Designing a minibinder against a bacterial BLUF domain protein

A phenylalanine in a surface loop of the target lies in the middle of this site, followed closely by a glycine and another phenylalanine. The target is a BLUF domain-containing protein from Alphaproteobacteria, and the binder is a three-helix design of 66 residues. Every structure and every effect on binding described here is a computer prediction, not a measurement.

Target sequence: MVLHRVVYASQPFGFDQAMLNGILADARRCNARDDITGALICRADLYLQWLEGPEPAVRGAYARIARDHRHLGVRCLLEGSVDERLFPNWAMRDDPARSWIWSPDEIAAGTMELASEADIIAVFARIAAEPV

Starting binder: SEEEDYEEYSEISEEVREAYKELSKEFYRENYAKGMSAEEIDEAFKEVNRKFLREALAEQRRRAAQ

In silico complex, binder last:
Amino acid sequence: MVLHRVVYASQPFGFDQAMLNGILADARRCNARDDITGALICRADLYLQWLEGPEPAVRGAYARIARDHRHLGVRCLLEGSVDERLFPNWAMRDDPARSWIWSPDEIAAGTMELASEADIIAVFARIAAEPV
Amino acid sequence: SEEEDYEEYSEISEEVREAYKELSKEFYRENYAKGMSAEEIDEAFKEVNRKFLREALAEQRRRAAQ
């Protein structure tokens, strides 16, 4: 089966554990229903999210995410077909942001929007390889 | 109370949303420049976030009552 994958960035609007728990609960419920898997990287200035699954489902999830009021400035960084899931056992894996991903200065300079497909995939591949 | 806690966010003005966006970006930039880790900055930002949103929601409620 050919899968669809989207990676997007946004900025949190509201930042505390209760907010994040609510976002994750909604995402896990909807993703499990729709055969979507993925990961969310969280920082107070950045959400990065990877969604993968059937193309209609992933497009529907992205549309719902784009109108969610708990974040701002949703931008698609990567979209396309993939042959296999990177997060096959996760309706939504959550990971705190790491110092090895883009710095605040790099984000402000637009580095994330200019990153190659390989760079974006490498961020999430590193997370997928880390133990839970 | 979980799902209902976020309904009011949809009514916060675009001006306030933009101010929050700039607040969090500047907070991160400044503290990152001081050598704080992303984890330390996230923790420190929680109080700033709480204060900002408390005031924003109070203002929204005042406008709704007019």
């Amino acid at each position: 089966m050919v899968l669809h994958r989207v990676v997007y960035a946004s900025q949190p609007f509201g930042f505390d554990q209760a907010m994040l728990n609510g976002i994750l609960a909604d995402a896990r419920r909807c993703n499990a229903r729709d055969d979507i898997t993925g990961a969310l990287i969280c920082r107070a200035d950045l959400y990065l999210q990877w969604l993968e699954g059937p193309e209609p489902a992933v497009r529907g999830a992205y549309a719902r995410i784009a109108r969610d009021h708990r974040h701002l400035g949703v931008r698609c960084l990567l979209e396309g077909s993939v042959d296999e899931r990177l997060f096959p056992n996760w309706a939504m894996r959550d990971d705190p942001a790491r110092s090895w991903i883009w710095s605040p200065d790099e984000i402000a300079a637009g580095t994330m929007e200019l990153a190659s497909e390989a760079d974006i995939i490498a961020v999430f591949a590193r997370i997928a390889a880390e133990p839970v | 109370s979980e799902e209902e806690d976020y309904e009011e966010y949809s009514e916060i003005s675009e001006e306030v949303r933009e101010a929050y966006k700039e607040l969090s970006k500047e907070f991160y930039r400044e503290n990152y420049a001081k050598g704080m880790s992303a984890e330390e900055i996230d923790e420190a930002f929680k109080e700033v976030n709480r204060k900002f949103l408390r005031e924003a929601l109070a203002e929204q409620r005042r406008r709704a009552a007019q």

That central residue is the target's Phe13, and the binder starts with its helices gathered around the Phe13–Gly14–Phe15 loop. It also reaches target Met19, the stretch from Arg43 to Asp45, His69, Leu72 and Pro104. Each variant is made from the best design so far and compared with it.

1. Lys25Tyr changes a residue in the binder's second helix that rests against target Gln11. The modelled interaction stays about the same. The tyrosine keeps that contact and reaches target Ile107, while binder Tyr32 gains a hydrogen bond to the backbone of target Ser99. These additions bring no evident benefit, and Lys25 stays.

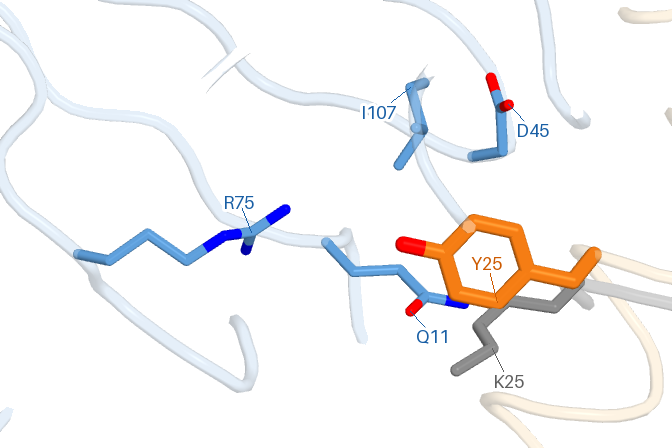
Lys25Tyr with target Gln11, Asp45, Arg75 and Ile107, showing the old side chain in gray, the new one in orange and target residues in blue. Here and below, any dashes link polar atoms that lie close in one sampled model; a bond that most other predictions lack is treated as absent in the text.

2. Tyr28Arg replaces a ring in the same helix that lies against target Arg43, Ala44, Asp45 and Pro104. The modelled interaction gets weaker, and the variant is dropped. No reliable binding arrangement emerges, but arginine plausibly loses the ring's broad packing surface and brings positive charge close to Arg43.

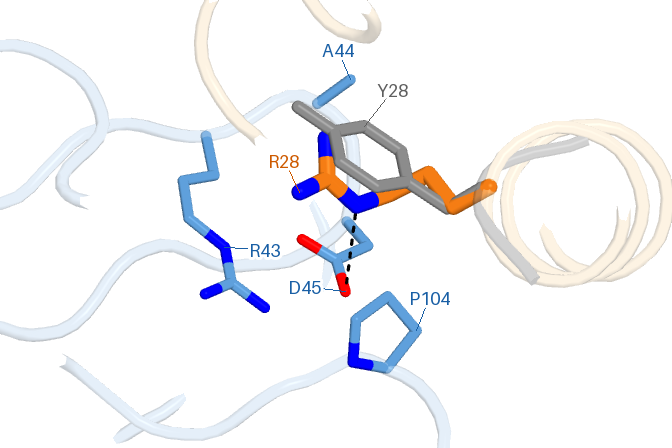
Tyr28Arg with target Arg43, Ala44, Asp45 and Pro104.

3. Arg17Lys alters a second-helix residue that touches target Phe13 and Leu72 and hydrogen-bonds to the backbone of His69. Here the modelled interaction gets stronger, making this the best design so far. Lysine gives up the hydrogen bond but keeps the packing, and binder Lys21 now meets Leu72 too. The slimmer side chain may let the helix settle more comfortably.

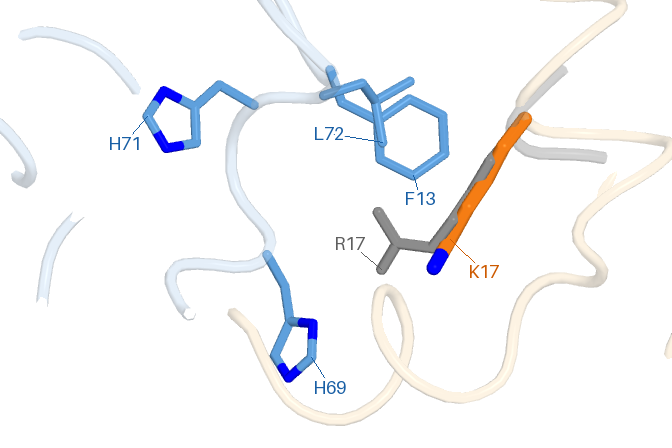
Arg17Lys with target Phe13, His69, His71 and Leu72.

4. Asp42Met falls in the binder's third helix, where the aspartate sits against target Phe15 and Arg43 and hydrogen-bonds to the backbone of Ala44. The result is a much weaker modelled interaction, so the aspartate is retained. The binder's placement becomes uncertain, probably because methionine is longer and cannot supply the polar contact this backbone needs.

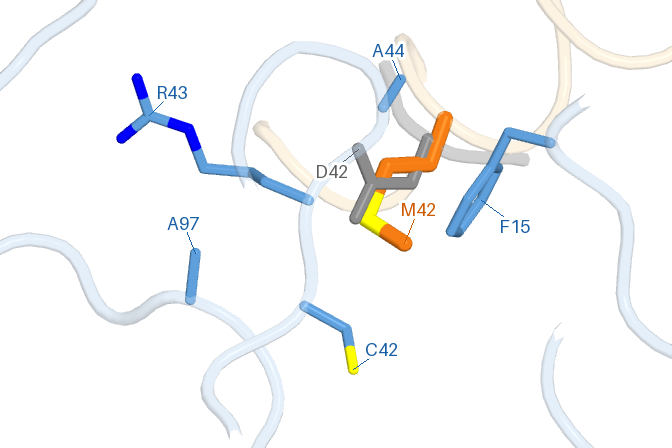
Asp42Met with target Phe15, Cys42, Arg43, Ala44 and Ala97.

5. Lys17Gln removes the charge from the binder side chain lying on target Phe13 and Leu72. Little changes in the modelled interaction, and lysine remains. Glutamine touches the same residues. Elsewhere, binder Ala38 meets target Arg98, while the backbone of binder Lys21 loses its hydrogen bond to target Gln11. A positive charge seems unnecessary at position 17.

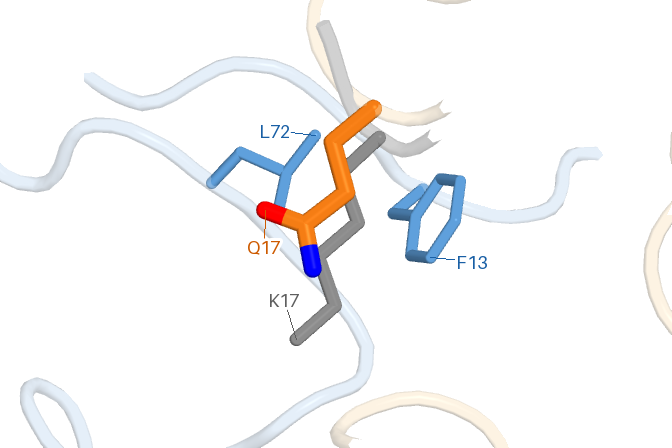
Lys17Gln with target Phe13 and Leu72.

6. Asp42Ile puts a branched hydrocarbon in place of the binder aspartate that contacts target Phe15, Arg43 and the Ala44 backbone. The modelled interaction weakens sharply, and the substitution is discarded. As with methionine, the complex cannot be modelled with confidence. With nonpolar side chains of such different shapes faring alike, lost hydrogen bonding is the likely common cause.

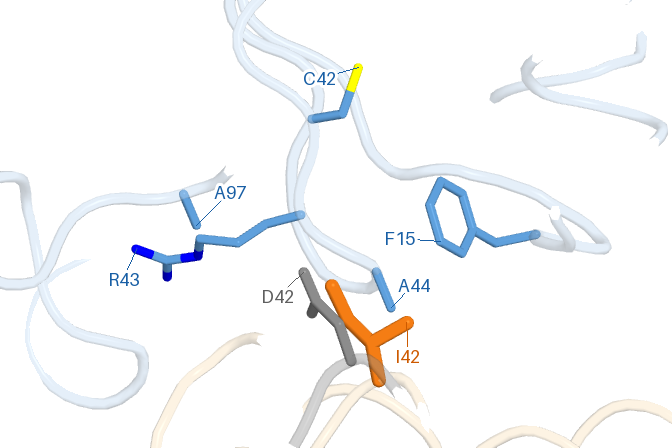
Asp42Ile with target Phe15, Cys42, Arg43, Ala44 and Ala97.

7. Arg61Glu reverses a charge near the end of the binder's third helix, where the arginine has no lasting contact with the target. The modelled interaction is essentially unchanged. Glutamate makes no steady contact either, which probably explains the indifference, and Arg61 is kept.

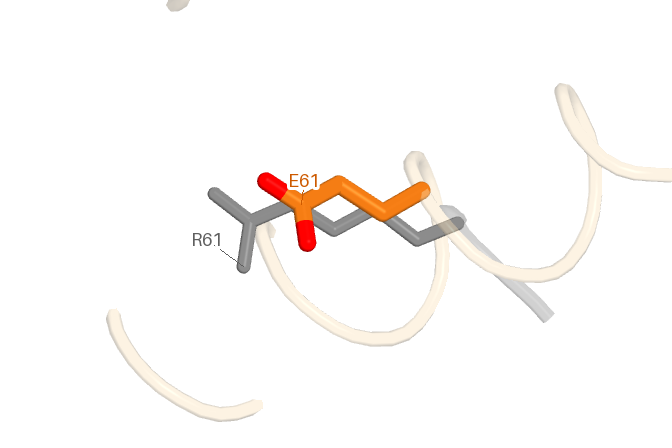
Arg61Glu, with no target residue near enough to be drawn.

8. Tyr6Ile exchanges a ring in the binder's first helix that leans on target Met19 and Arg70. This leaves the modelled interaction about where it was, and the tyrosine stays. Isoleucine covers the same residues, suggesting that nonpolar surface is enough here without a ring or hydroxyl.

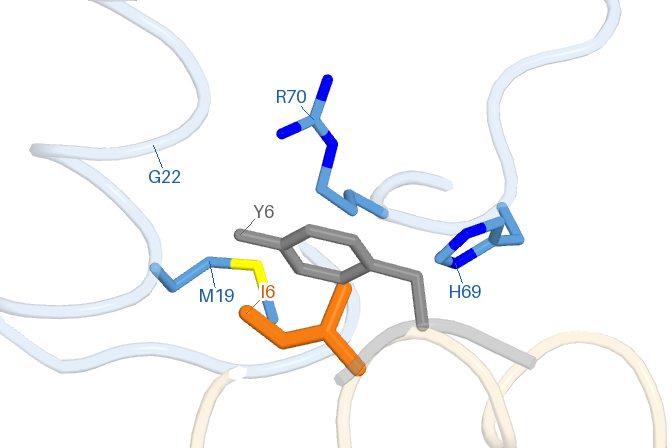
Tyr6Ile with target Met19, Gly22, His69 and Arg70.

9. Tyr32His shrinks a ring in the binder's second helix that lies over target Ser103 and Pro104. The modelled interaction holds steady, and the substitution is not adopted. Histidine loses Ser103 but stays on Pro104, so the proline may be the contact that counts.

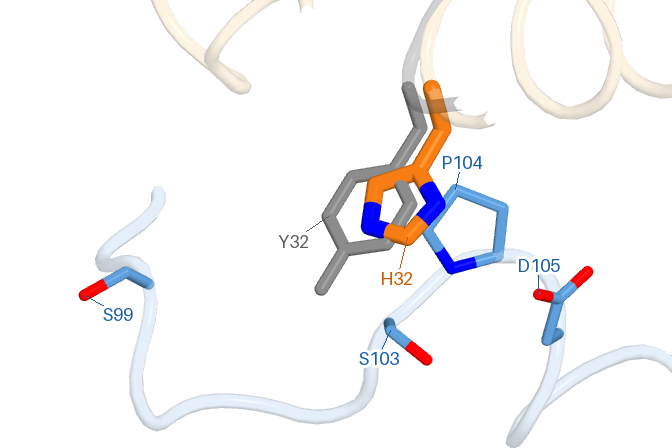
Tyr32His with target Ser99, Ser103, Pro104 and Asp105.

10. Asn49His concerns a third-helix residue that nestles against target Gly14 and Phe15 and hydrogen-bonds to the Phe15 backbone. A weaker modelled interaction follows, so asparagine stays. Histidine preserves all of this and even reaches target Asp16, so the contacts alone do not explain the loss. Its ring may be too bulky this close to the loop.

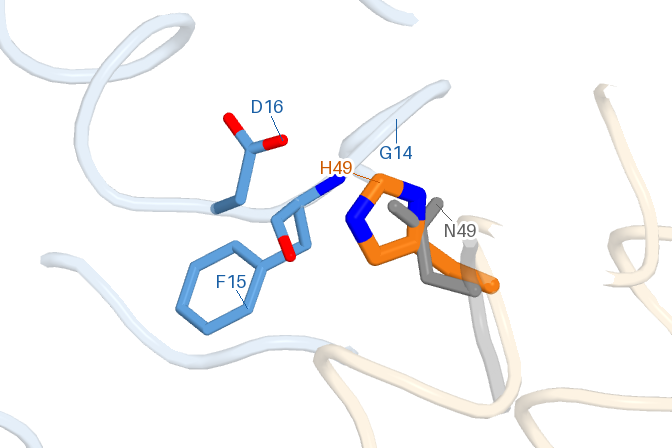
Asn49His with target Gly14, Phe15 and Asp16.

11. Arg29Glu reverses the charge of a second-helix residue that only grazes target Pro104, Asp105 and Ala108. The modelled interaction becomes far weaker, and the variant is set aside. The new carboxylate lies near that of Asp105, making repulsion the likely cause. A residue at the rim can evidently matter through its charge, however little it packs.

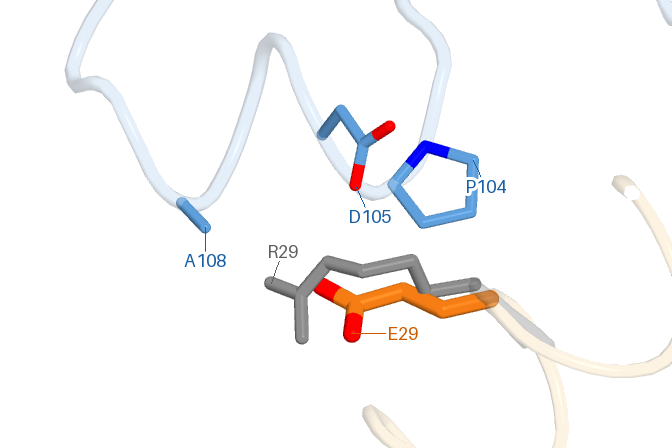
Arg29Glu with target Pro104, Asp105 and Ala108.

12. Asn49Ser shortens the binder side chain that touches target Gly14 and Phe15 and bonds to the latter's backbone. There is no appreciable change in the modelled interaction, and Asn49 is retained. Serine loses the packing but keeps the hydrogen bond, while binder Tyr20 comes to rest on Gly14. A small polar group appears sufficient.

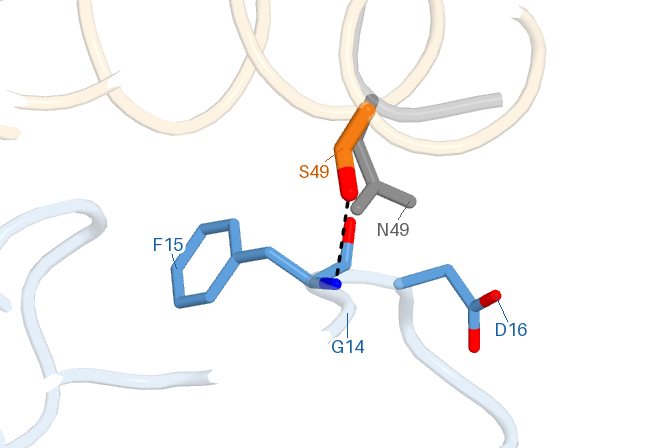
Asn49Ser with target Gly14, Phe15 and Asp16.

13. Lys46Phe replaces a third-helix lysine lying along target Phe15. The modelled interaction strengthens, and this becomes the best design so far. The new ring touches both Phe15 and Asp16. Binder Tyr20 also gains a hydrogen bond to the Phe15 backbone, while binder Arg29 and Leu53 meet target Pro104 and Gly14, respectively. An aromatic partner probably covers Phe15 better than a flexible lysine does, helping to seat the whole binder.

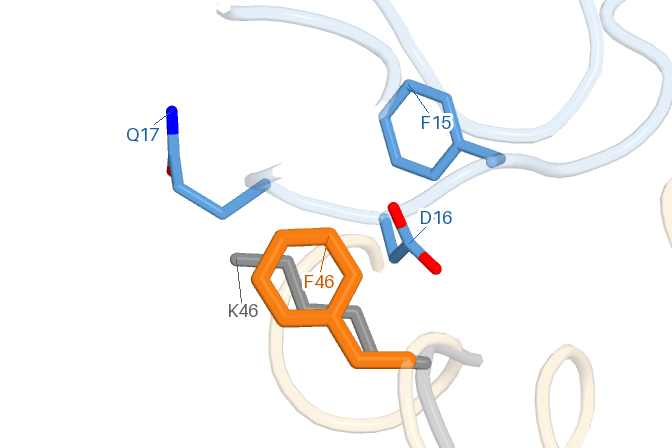
Lys46Phe with target Phe15, Asp16 and Gln17.

14. Lys17Leu makes the binder residue beside target Phe13 and Leu72 purely hydrophobic. The modelled interaction gets weaker, so lysine is kept. Leucine touches the same residues, but binder Leu53 loses contact with target Gly14. Since lysine and glutamine do about equally well, the position may prefer a slender, flexible chain with a polar tip over a branched hydrocarbon.

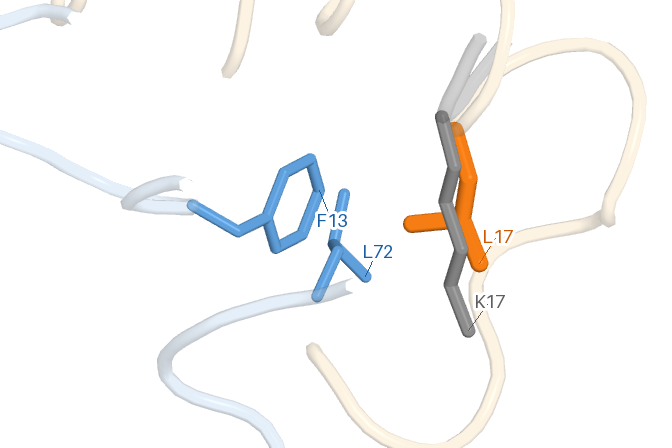
Lys17Leu with target Phe13 and Leu72.

15. Asn49Leu swaps the binder amide that lies on target Gly14 and bonds to the Phe15 backbone for a nonpolar group of similar size. The modelled interaction is much weaker, and the substitution is rejected. No dependable model of the complex results. Leucine cannot make the hydrogen bond that asparagine, serine and histidine share, which may be why it costs the most.

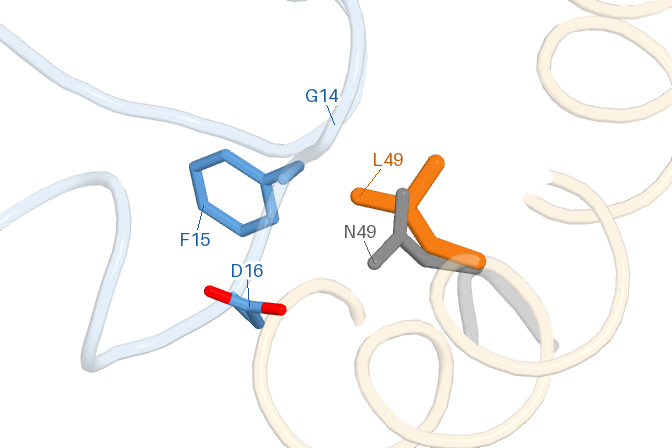
Asn49Leu, laid onto the earlier design's pose, with target Gly14, Phe15 and Asp16.

16. Asp42Asn neutralizes the binder aspartate next to target Phe15, Arg43 and the Ala44 backbone. This gives a stronger modelled interaction and is carried forward. Asparagine keeps those contacts and adds a hydrogen bond to the backbone of target Cys42, while binder Phe46 reaches target Gln17. An amide can donate as well as accept hydrogen bonds, so it probably matches this backbone better than a carboxylate, and methionine and isoleucine offer no comparable group.

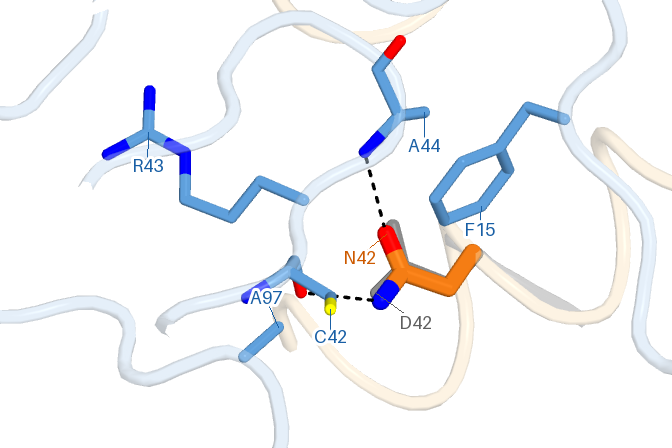
Asp42Asn with target Phe15, Cys42, Arg43, Ala44 and Ala97.

17. Ser24Arg enlarges a second-helix residue that just brushes target Ala44 and Asp45. The modelled interaction weakens greatly, and serine stays. Arginine touches target Gln11, Pro12, Ala44 and Asp45 and hydrogen-bonds to Gln11 and the Pro12 backbone, while binder Tyr28 gains contacts with target Arg43 and Ala44. However, binder Tyr20 loses its bond to the Phe15 backbone, and binder Lys21 and Arg29 slip off target Gln11 and Pro104. The long side chain seems to wedge in and displace more valuable contacts.

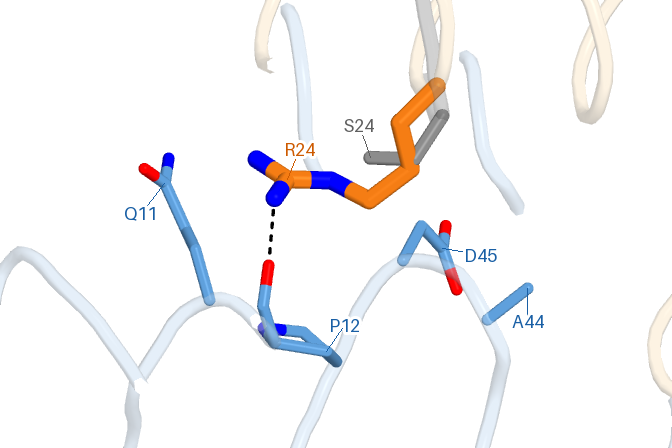
Ser24Arg with target Gln11, Pro12, Ala44 and Asp45.

The best design overall is variant 16, carrying Arg17Lys + Asp42Asn + Lys46Phe. Its modelled interaction is far stronger than that of the starting binder, and its interface is predicted with confidence.

Final binder: SEEEDYEEYSEISEEVKEAYKELSKEFYRENYAKGMSAEEINEAFFEVNRKFLREALAEQRRRAAQ

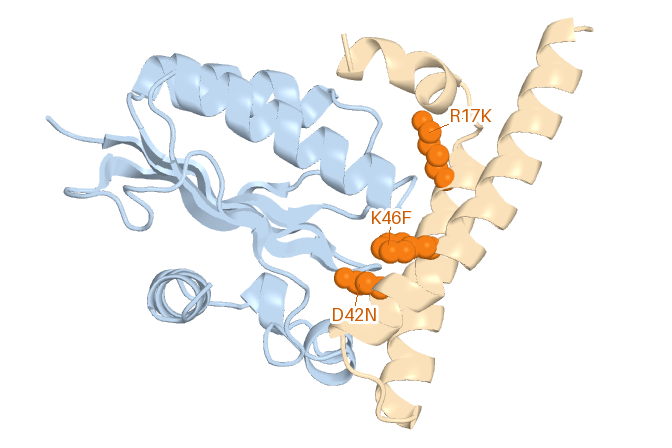
The whole final complex, with the target in pale blue, the binder in pale orange and the side chains that differ from the start as orange spheres.

The predictions favor a binder that covers the target's loop phenylalanines and hydrogen-bonds to the nearby backbone. Target Phe13 is surrounded by binder Tyr9, Ile12, Lys17, Tyr20 and Leu53, although only position 17 was varied, and there lysine or glutamine is preferred. Target Phe15 lies against binder Phe45 and is well served by an aromatic ring at position 46. For the target backbone, the models favor asparagine at binder position 42 and asparagine or serine at 49, with Tyr20 bonding to Gly14 and Phe15. Toward target Pro104, they favor keeping binder Tyr28 and Arg29, with tyrosine or histidine at 32.

Binder positions 6, 25 and 61 tolerate the substitutions tried. The predictions argue against nonpolar side chains at 42 or 49, histidine at 49, leucine at 17, arginine at 24 or 28, and a negative charge at 29 beside target Asp105.